# Side-chain substitutions in a minibinder against the immunity protein Imm1

The starting design is a three-helix minibinder of 67 residues, modelled against the immunity protein Imm1 from *Saccharothrix*. All structures and binding effects described here are computed rather than measured, and they may be mistaken.

Target sequence: MHGLLIYYFSGDNRADEPVTVDSEVALDDVLSEILANPQPHPTVVYAEIRPTIGLPGLPDHQLKFDLDTQHHVGAVHLFGPKDFLEAGVTSGADDTTAWIALPRQTDTWVPSDVTLYIDRDTEFPKEATLQLSLLRELLHEFMRTGKRPICVG

Starting binder sequence: MTFEEALEKFLEVAEYIERIEREEDLSLSELRKRAKEYIRNNFLEKEVPSLLDLLSYYMDIIRIRRR

Folding the sequences together gives this model.
Amino acid sequence: MHGLLIYYFSGDNRADEPVTVDSEVALDDVLSEILANPQPHPTVVYAEIRPTIGLPGLPDHQLKFDLDTQHHVGAVHLFGPKDFLEAGVTSGADDTTAWIALPRQTDTWVPSDVTLYIDRDTEFPKEATLQLSLLRELLHEFMRTGKRPICVG
Amino acid sequence: MTFEEALEKFLEVAEYIERIEREEDLSLSELRKRAKEYIRNNFLEKEVPSLLDLLSYYMDIIRIRRR
Repeated sequence: MHGLLIYYFSGDNRADEPVTVDSEVALDDVLSEILANPQPHPTVVYAEIRPTIGLPGLPDHQLKFDLDTQHHVGAVHLFGPKDFLEAGVTSGADDTTAWIALPRQTDTWVPSDVTLYIDRDTEFPKEATLQLSLLRELLHEFMRTGKRPICVG
Repeated sequence: MTFEEALEKFLEVAEYIERIEREEDLSLSELRKRAKEYIRNNFLEKEVPSLLDLLSYYMDIIRIRRR
């Protein structure tokens, strides 16, 4: 199981030092802390084992998520190279380097007052809203595989 | 373009960002705007979407380091 580096606001940590998780329990503890403490920015996640790219200190990927704790929903943005993909995601015709996770089933109601952010200036589309349980499943899959999760589209 | 090809081209953008960050006292919003303009003016239209994705990623790293 690969460790995750998670940048989020926690006590004295202002999202400038990662919290490392390498177990399902540790990941769930971090998620519980994030749910209990409103985050001023989306949470940034890197898989510890993946290589840096040609500039020292730059990871070759990024997973980023935002949560709405009142409505128990969130959204996930994923960025990385094509070899990041797993068997459940076939090679696409496009050359995109970033993905927004979509639920495979769209029968879930989403409140109109939910706003989720990719960054300060960019909102997730409403169609990308995930139930919290699916977002948790997504993060656990990412920790297990180090690859783009297949539980979402 | 592939992720690796986009990264090679993005090195020029990263150097530009580091230079203006060093020379000017810009907010992150201003820095992002300047970098988007640089990308649109200095690269092929077909390359711009991948470079803008990389810019979003890179601006997160800068945001993290400034905190």

Helix 3 of the binder lies across the target's strands and neighbouring loops, presenting D53, L54, Y57, Y58, D60, R63 and I64. On helix 1, F3 sits among target I53, D60, F79, G80, P81 and T97, while L7 and L11 meet target I53 and L55. Helix 2 contributes a salt bridge from R32 to target D119. Each variant carries one binder substitution and is compared with the baseline, the best design up to that point.

## 1. D53L

For the D53L variant, predicted affinity for the target falls relative to the baseline. The helix 3 aspartate hydrogen-bonds to target T97 and rests against target A98, whereas the leucine variant cannot be placed on the target with confidence. Leucine has a similar branched shape but no polar side-chain atoms, so losing the hydrogen bond is a plausible cause. D53 is retained.

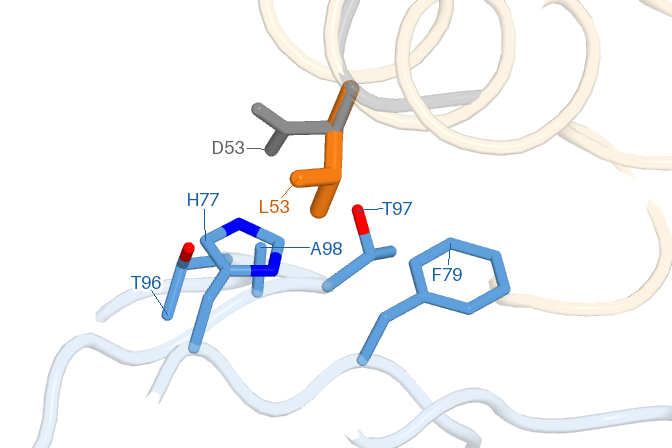
D53L laid onto the earlier design's pose, with the old side chain in gray, the new one in orange and target residues, including F79, T97 and A98, in blue. These views use one predicted model apiece and draw its polar contacts as dashes; the discussion ignores those that don't recur across predictions.

## 2. S56R

Variant S56R is predicted to bind about as tightly as the baseline. The helix 3 serine only grazes target K64 and D119, while arginine lies against target I118 and forms a salt bridge with D119. Elsewhere, the hydrogen bonds from the binder's M1 backbone to target D95 and from binder D53 to target T97 disappear. Gains and losses may cancel, and the serine stays.

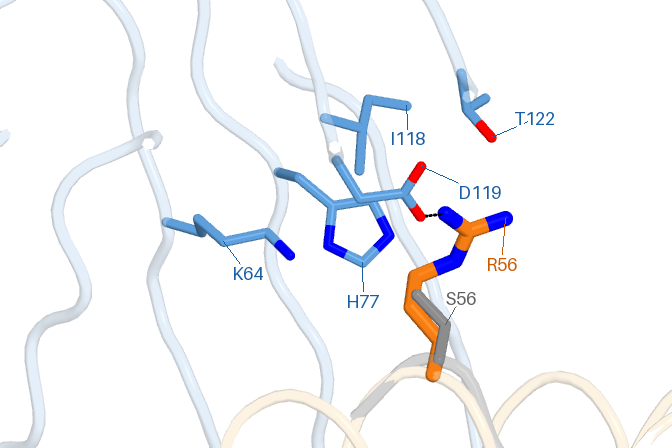
S56R beside target K64, I118 and D119.

## 3. Y58D

Consider Y58D, which is predicted to hurt binding. The helix 3 tyrosine leans on target L58, and with aspartate no reliable arrangement of the complex emerges. A short, charged side chain is probably a poor replacement for an aromatic ring beside this hydrophobic loop residue. The substitution is discarded.

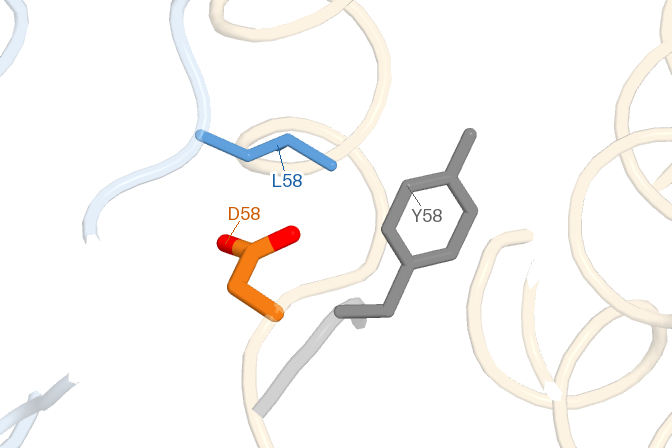
Y58D superimposed on the earlier design's pose, next to target L58.

## 4. Y57D

With Y57D, computed affinity drops below that of the baseline. Y57, on helix 3, packs against target P59, Q62 and F79 and hydrogen-bonds to the P59 backbone. The variant's position on the target is uncertain. Aspartate presumably can neither cover the same surface nor reach that backbone, so the tyrosine is kept.

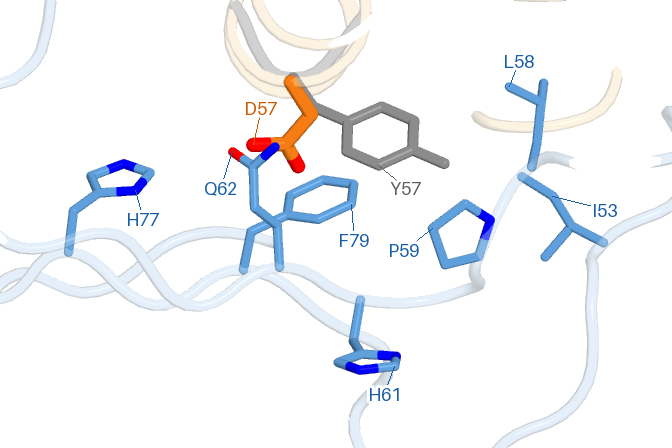
Y57D laid onto the earlier design's pose, among target residues including P59, Q62 and F79.

## 5. R63L

Variant R63L is expected to bind more loosely than the baseline. The arginine, near the end of helix 3, lies against target H41, and its replacement leaves no well-defined binding mode. Arginine's reach or polar tip may suit the histidine better than a compact hydrocarbon does, although this contact alone does not establish the cause. R63 remains.

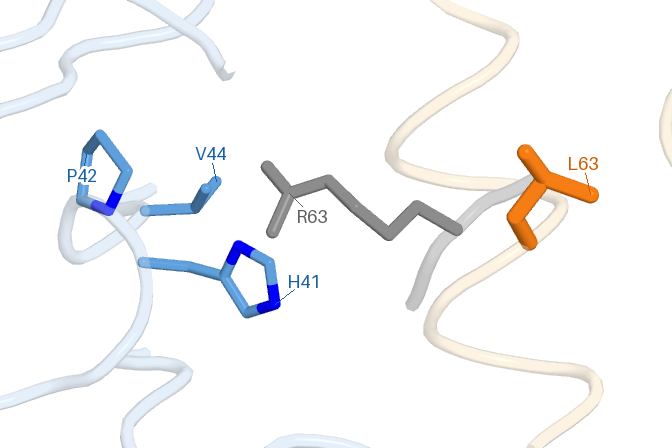
R63L with target H41, P42 and V44.

## 6. R32K

Turning to R32K, the prediction is that binding does not change. Both arginine and lysine at this helix 2 position form a salt bridge with target D119, which suggests that either positively charged group can serve. The baseline keeps its arginine.

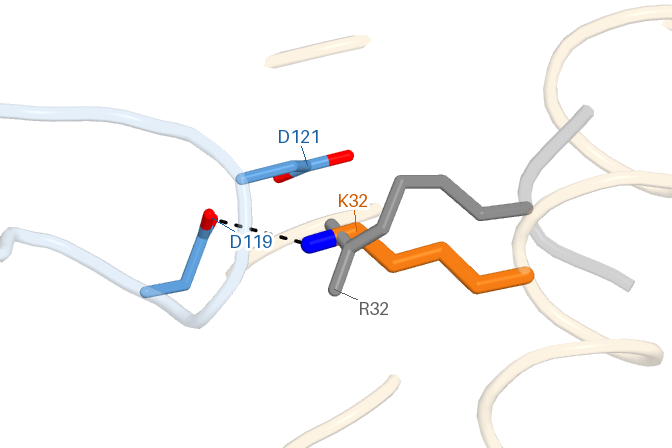
R32K near target D119 and D121.

## 7. A14P

For A14P, modelled affinity stays level with the baseline. Neither residue at this helix 1 position makes steady contact with the target. Proline usually strains a helix because it lacks a backbone amide hydrogen, so the neutral result should not be read as evidence that folding is unaffected. Alanine is retained.

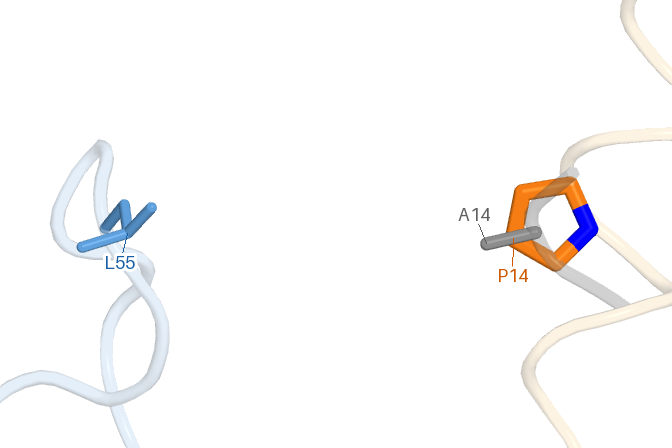
A14P, with target L55 nearby.

## 8. R67H

Variant R67H is predicted to be on par with the baseline. The binder's C-terminal residue rests on target D16 whether it is arginine or histidine. Since the arginine makes no salt bridge there, a mostly neutral ring may have little to make up for. The baseline is unchanged.

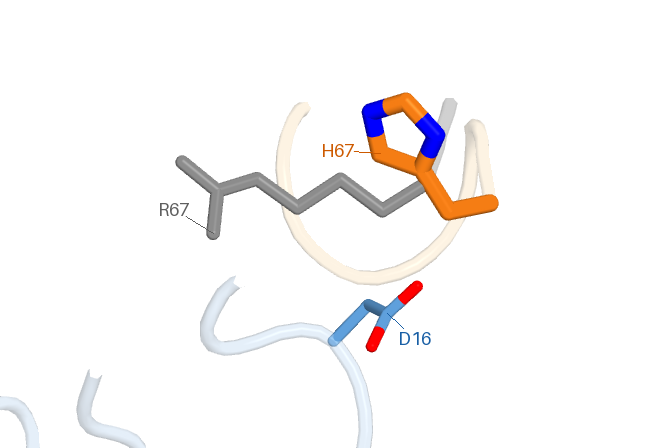
R67H beside target D16, with the old binder laid onto the new pose.

## 9. L7T

Now take L7T, which leaves predicted binding much as it is. The helix 1 leucine sits against target I53, which the smaller, more polar threonine only brushes. Binder D60 also loses its packing against target K64. Neither packing contact appears decisive here, and leucine stays in place.

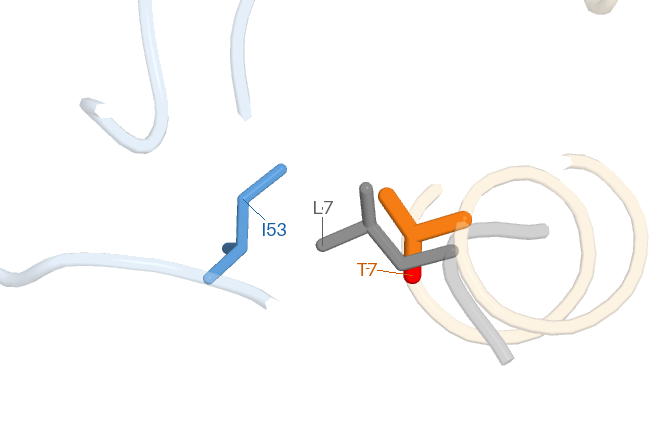
L7T opposite target I53.

## 10. L54F

For the L54F variant, predicted affinity rises far above the baseline. Leucine at this helix 3 position touches target F79, and phenylalanine keeps that contact while extending to target T97. Other binder residues gain packing as well: R32 on target D119, D53 on target F79 and Y57 on target I53. Binder D60 loses its packing on target K64.

The larger aromatic side chain probably fills the space beside the target's F79 ring more completely, and may help the surrounding interface settle closer. L54F is carried forward as the new baseline.

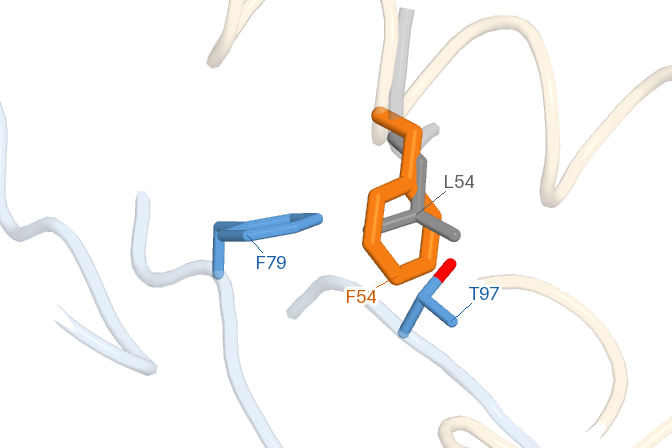
L54F with target F79 and T97.

## 11. K33R

Variant K33R is computed to bind about as well as the baseline, which now contains F54. Neither side chain at this helix 2 position engages the target steadily, and the charge is conserved. Binder L11 loses contact with target L55 at no evident cost. The substitution is not adopted.

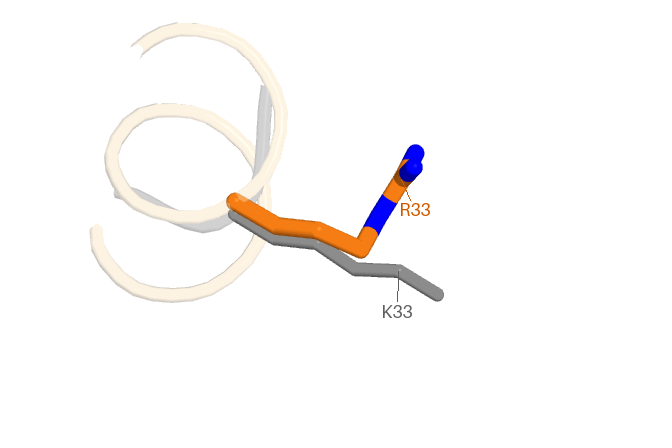
K33R, with no target residue close enough to be drawn.

## 12. I64M

Consider I64M, which makes no appreciable difference to predicted binding. In the current baseline, this helix 3 isoleucine packs against target Y7, while methionine also reaches target V44 and Y46. The cost of ordering a more flexible side chain may offset its wider contact with the strands. Isoleucine is kept.

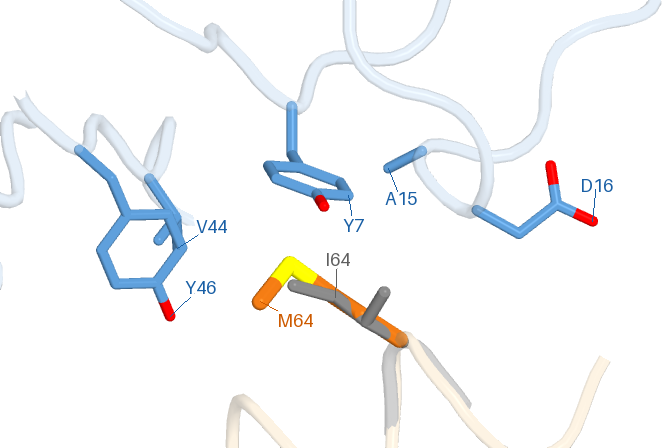
I64M among target residues including Y7, V44 and Y46.

## 13. D25N

With D25N, expected affinity holds at the baseline level. The substitution removes a negative charge from a binder loop position that has no persistent target contact in either form. Binder Y58 regains contact with target L58, but no clear benefit follows, and D25 remains.

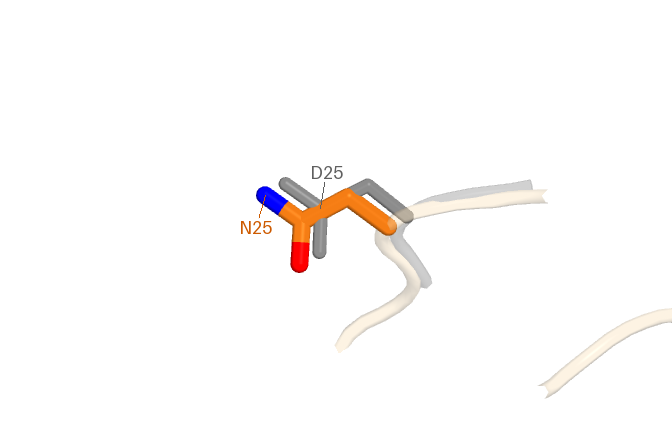
D25N, with no target residue within drawing distance.

## 14. K46S

Variant K46S is predicted to match the baseline. Neither lysine nor serine at this position early in helix 3 holds a contact with the target, which may explain the tolerance. Packing between binder Y58 and target L58 appears here too, suggesting that it comes and goes between models. Lysine is retained.

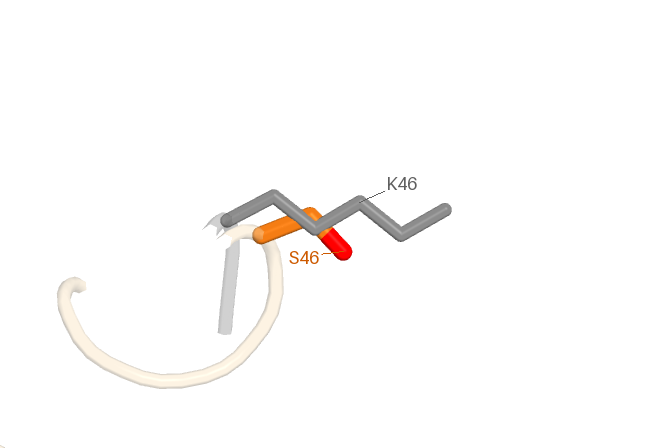
K46S on the binder, with no target residue near enough to show.

## 15. E30Q

Turning to E30Q, modelled binding is essentially unchanged. Glutamine preserves the size of this helix 2 side chain while removing its charge, and neither residue has a steady partner on the target. The baseline stands.

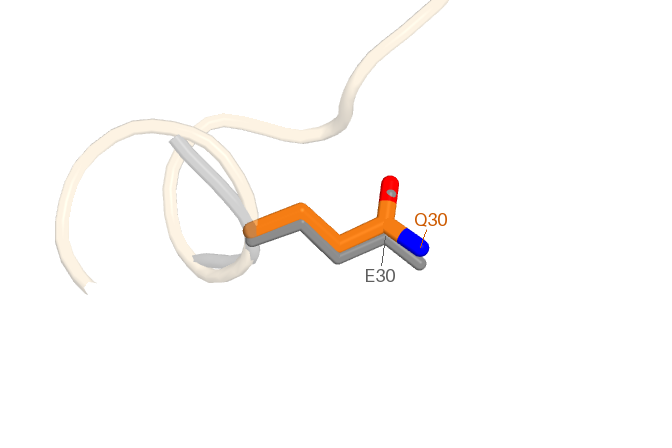
E30Q, too far from the target for any of its residues to be drawn.

## 16. F3L

For the F3L variant, predicted affinity falls far below the baseline. The helix 1 phenylalanine nestles against target F79, G80, P81 and T97. Leucine keeps F79, G80 and P81 and picks up target I53, but no longer reaches T97. Binder L11 and Y57 lose their packing on target L55 and I53 respectively, while binder D60 gains contact with target Q62. Hydrophobicity alone seems insufficient at this site, which may require the breadth of a flat ring. F3 is kept.

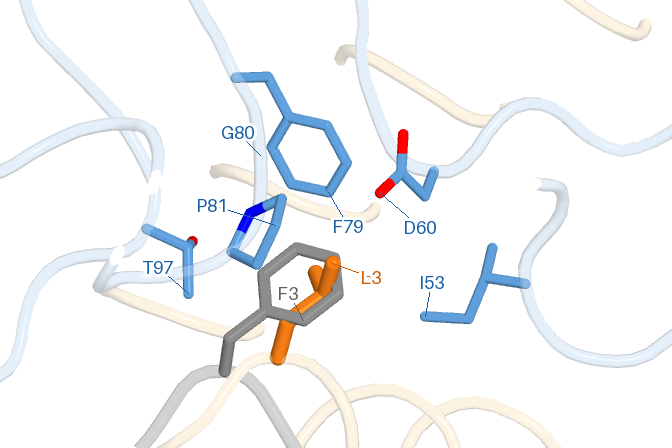
F3L among target residues including I53, F79, G80, P81 and T97.

## 17. F3I

Variant F3I is predicted to bind far more loosely than the baseline. Isoleucine also retains target F79, G80 and P81 while losing T97. The salt bridge between binder K36 and target D121 disappears, as does the packing of binder Y57 on target I53 and binder I61 on target L58.

Both aliphatic replacements thus give up T97 and disturb Y57, supporting the inference that the ring fills its own site and helps to seat helix 3. The baseline keeps phenylalanine.

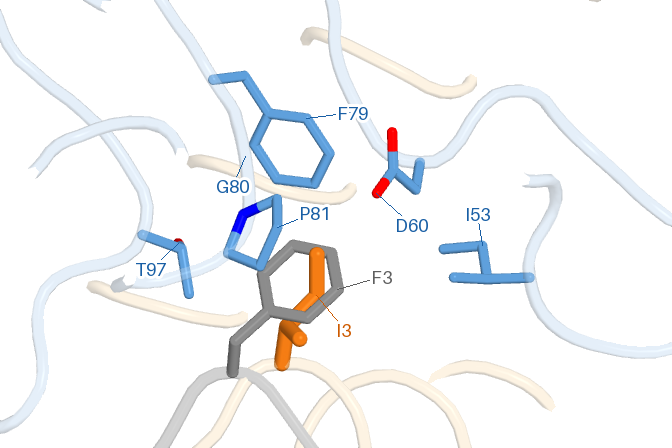
F3I beside target F79, G80, P81 and T97.

## 18. E45K

Now take E45K, which is predicted to help binding. Neither glutamate nor lysine at this position early in helix 3 makes steady contact with the target, although binder F3 gains packing on target I53. The contacts therefore offer no direct explanation. Charge reversal may improve longer-range attraction to the target's aspartate-rich loops, but the neutral outcomes of D25N, E30Q and K46S caution against a simple rule based on net charge. E45K is carried forward.

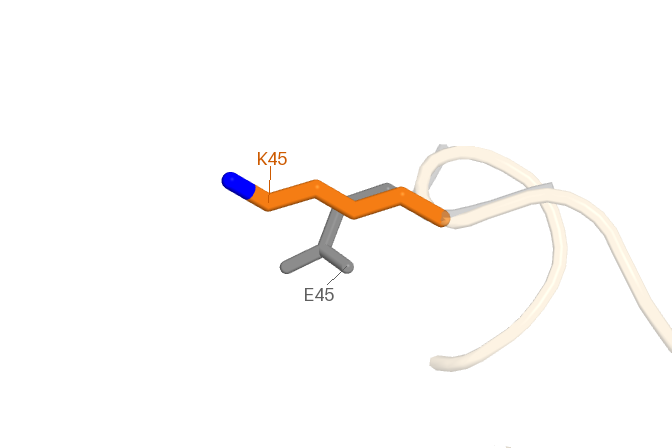
E45K, with no target residue close enough to appear.

## The final design and the preferences of Imm1

The best design overall is L54F/E45K, which has a confidently modelled interface and is predicted to bind far better than the starting design.

Final binder sequence: MTFEEALEKFLEVAEYIERIEREEDLSLSELRKRAKEYIRNNFLKKEVPSLLDFLSYYMDIIRIRRR

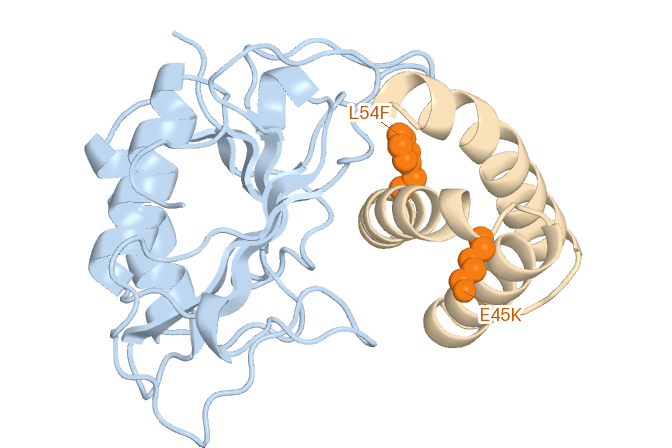
The whole final complex, with the target in pale blue, the binder in pale orange and the L54F/E45K side chains as orange spheres.

The predictions favor an aromatic cluster around target F79. At binder position 3, phenylalanine is strongly preferred to leucine or isoleucine, and at position 54 it is strongly preferred to leucine. Binder Y57 completes the cluster, combining ring packing with a hydrogen bond to the backbone of target P59. Tyrosine is also preferred to aspartate at binder position 58, although its contact with target L58 is intermittent.

Around this centre, the predictions favor polar side chains: binder D53 to hydrogen-bond with target T97, and binder R63 beside target H41. Arginine and lysine serve about equally at binder position 32, opposite target D119, and lysine is preferred to glutamate at position 45 despite having no steady contact. The final model also contains salt bridges from binder K36 to target D121 and from binder D60 to target K64, whose contributions are untested.

The changes to avoid, according to the predictions, are leucine or isoleucine in place of binder F3, aspartate in place of Y57 or Y58, and leucine in place of D53 or R63. Extra contacts from longer side chains at binder positions 56 and 64 bring no clear predicted gain, so the priority appears to be a close aromatic fit around target F79 and T97, with the neighbouring hydrogen bonds intact.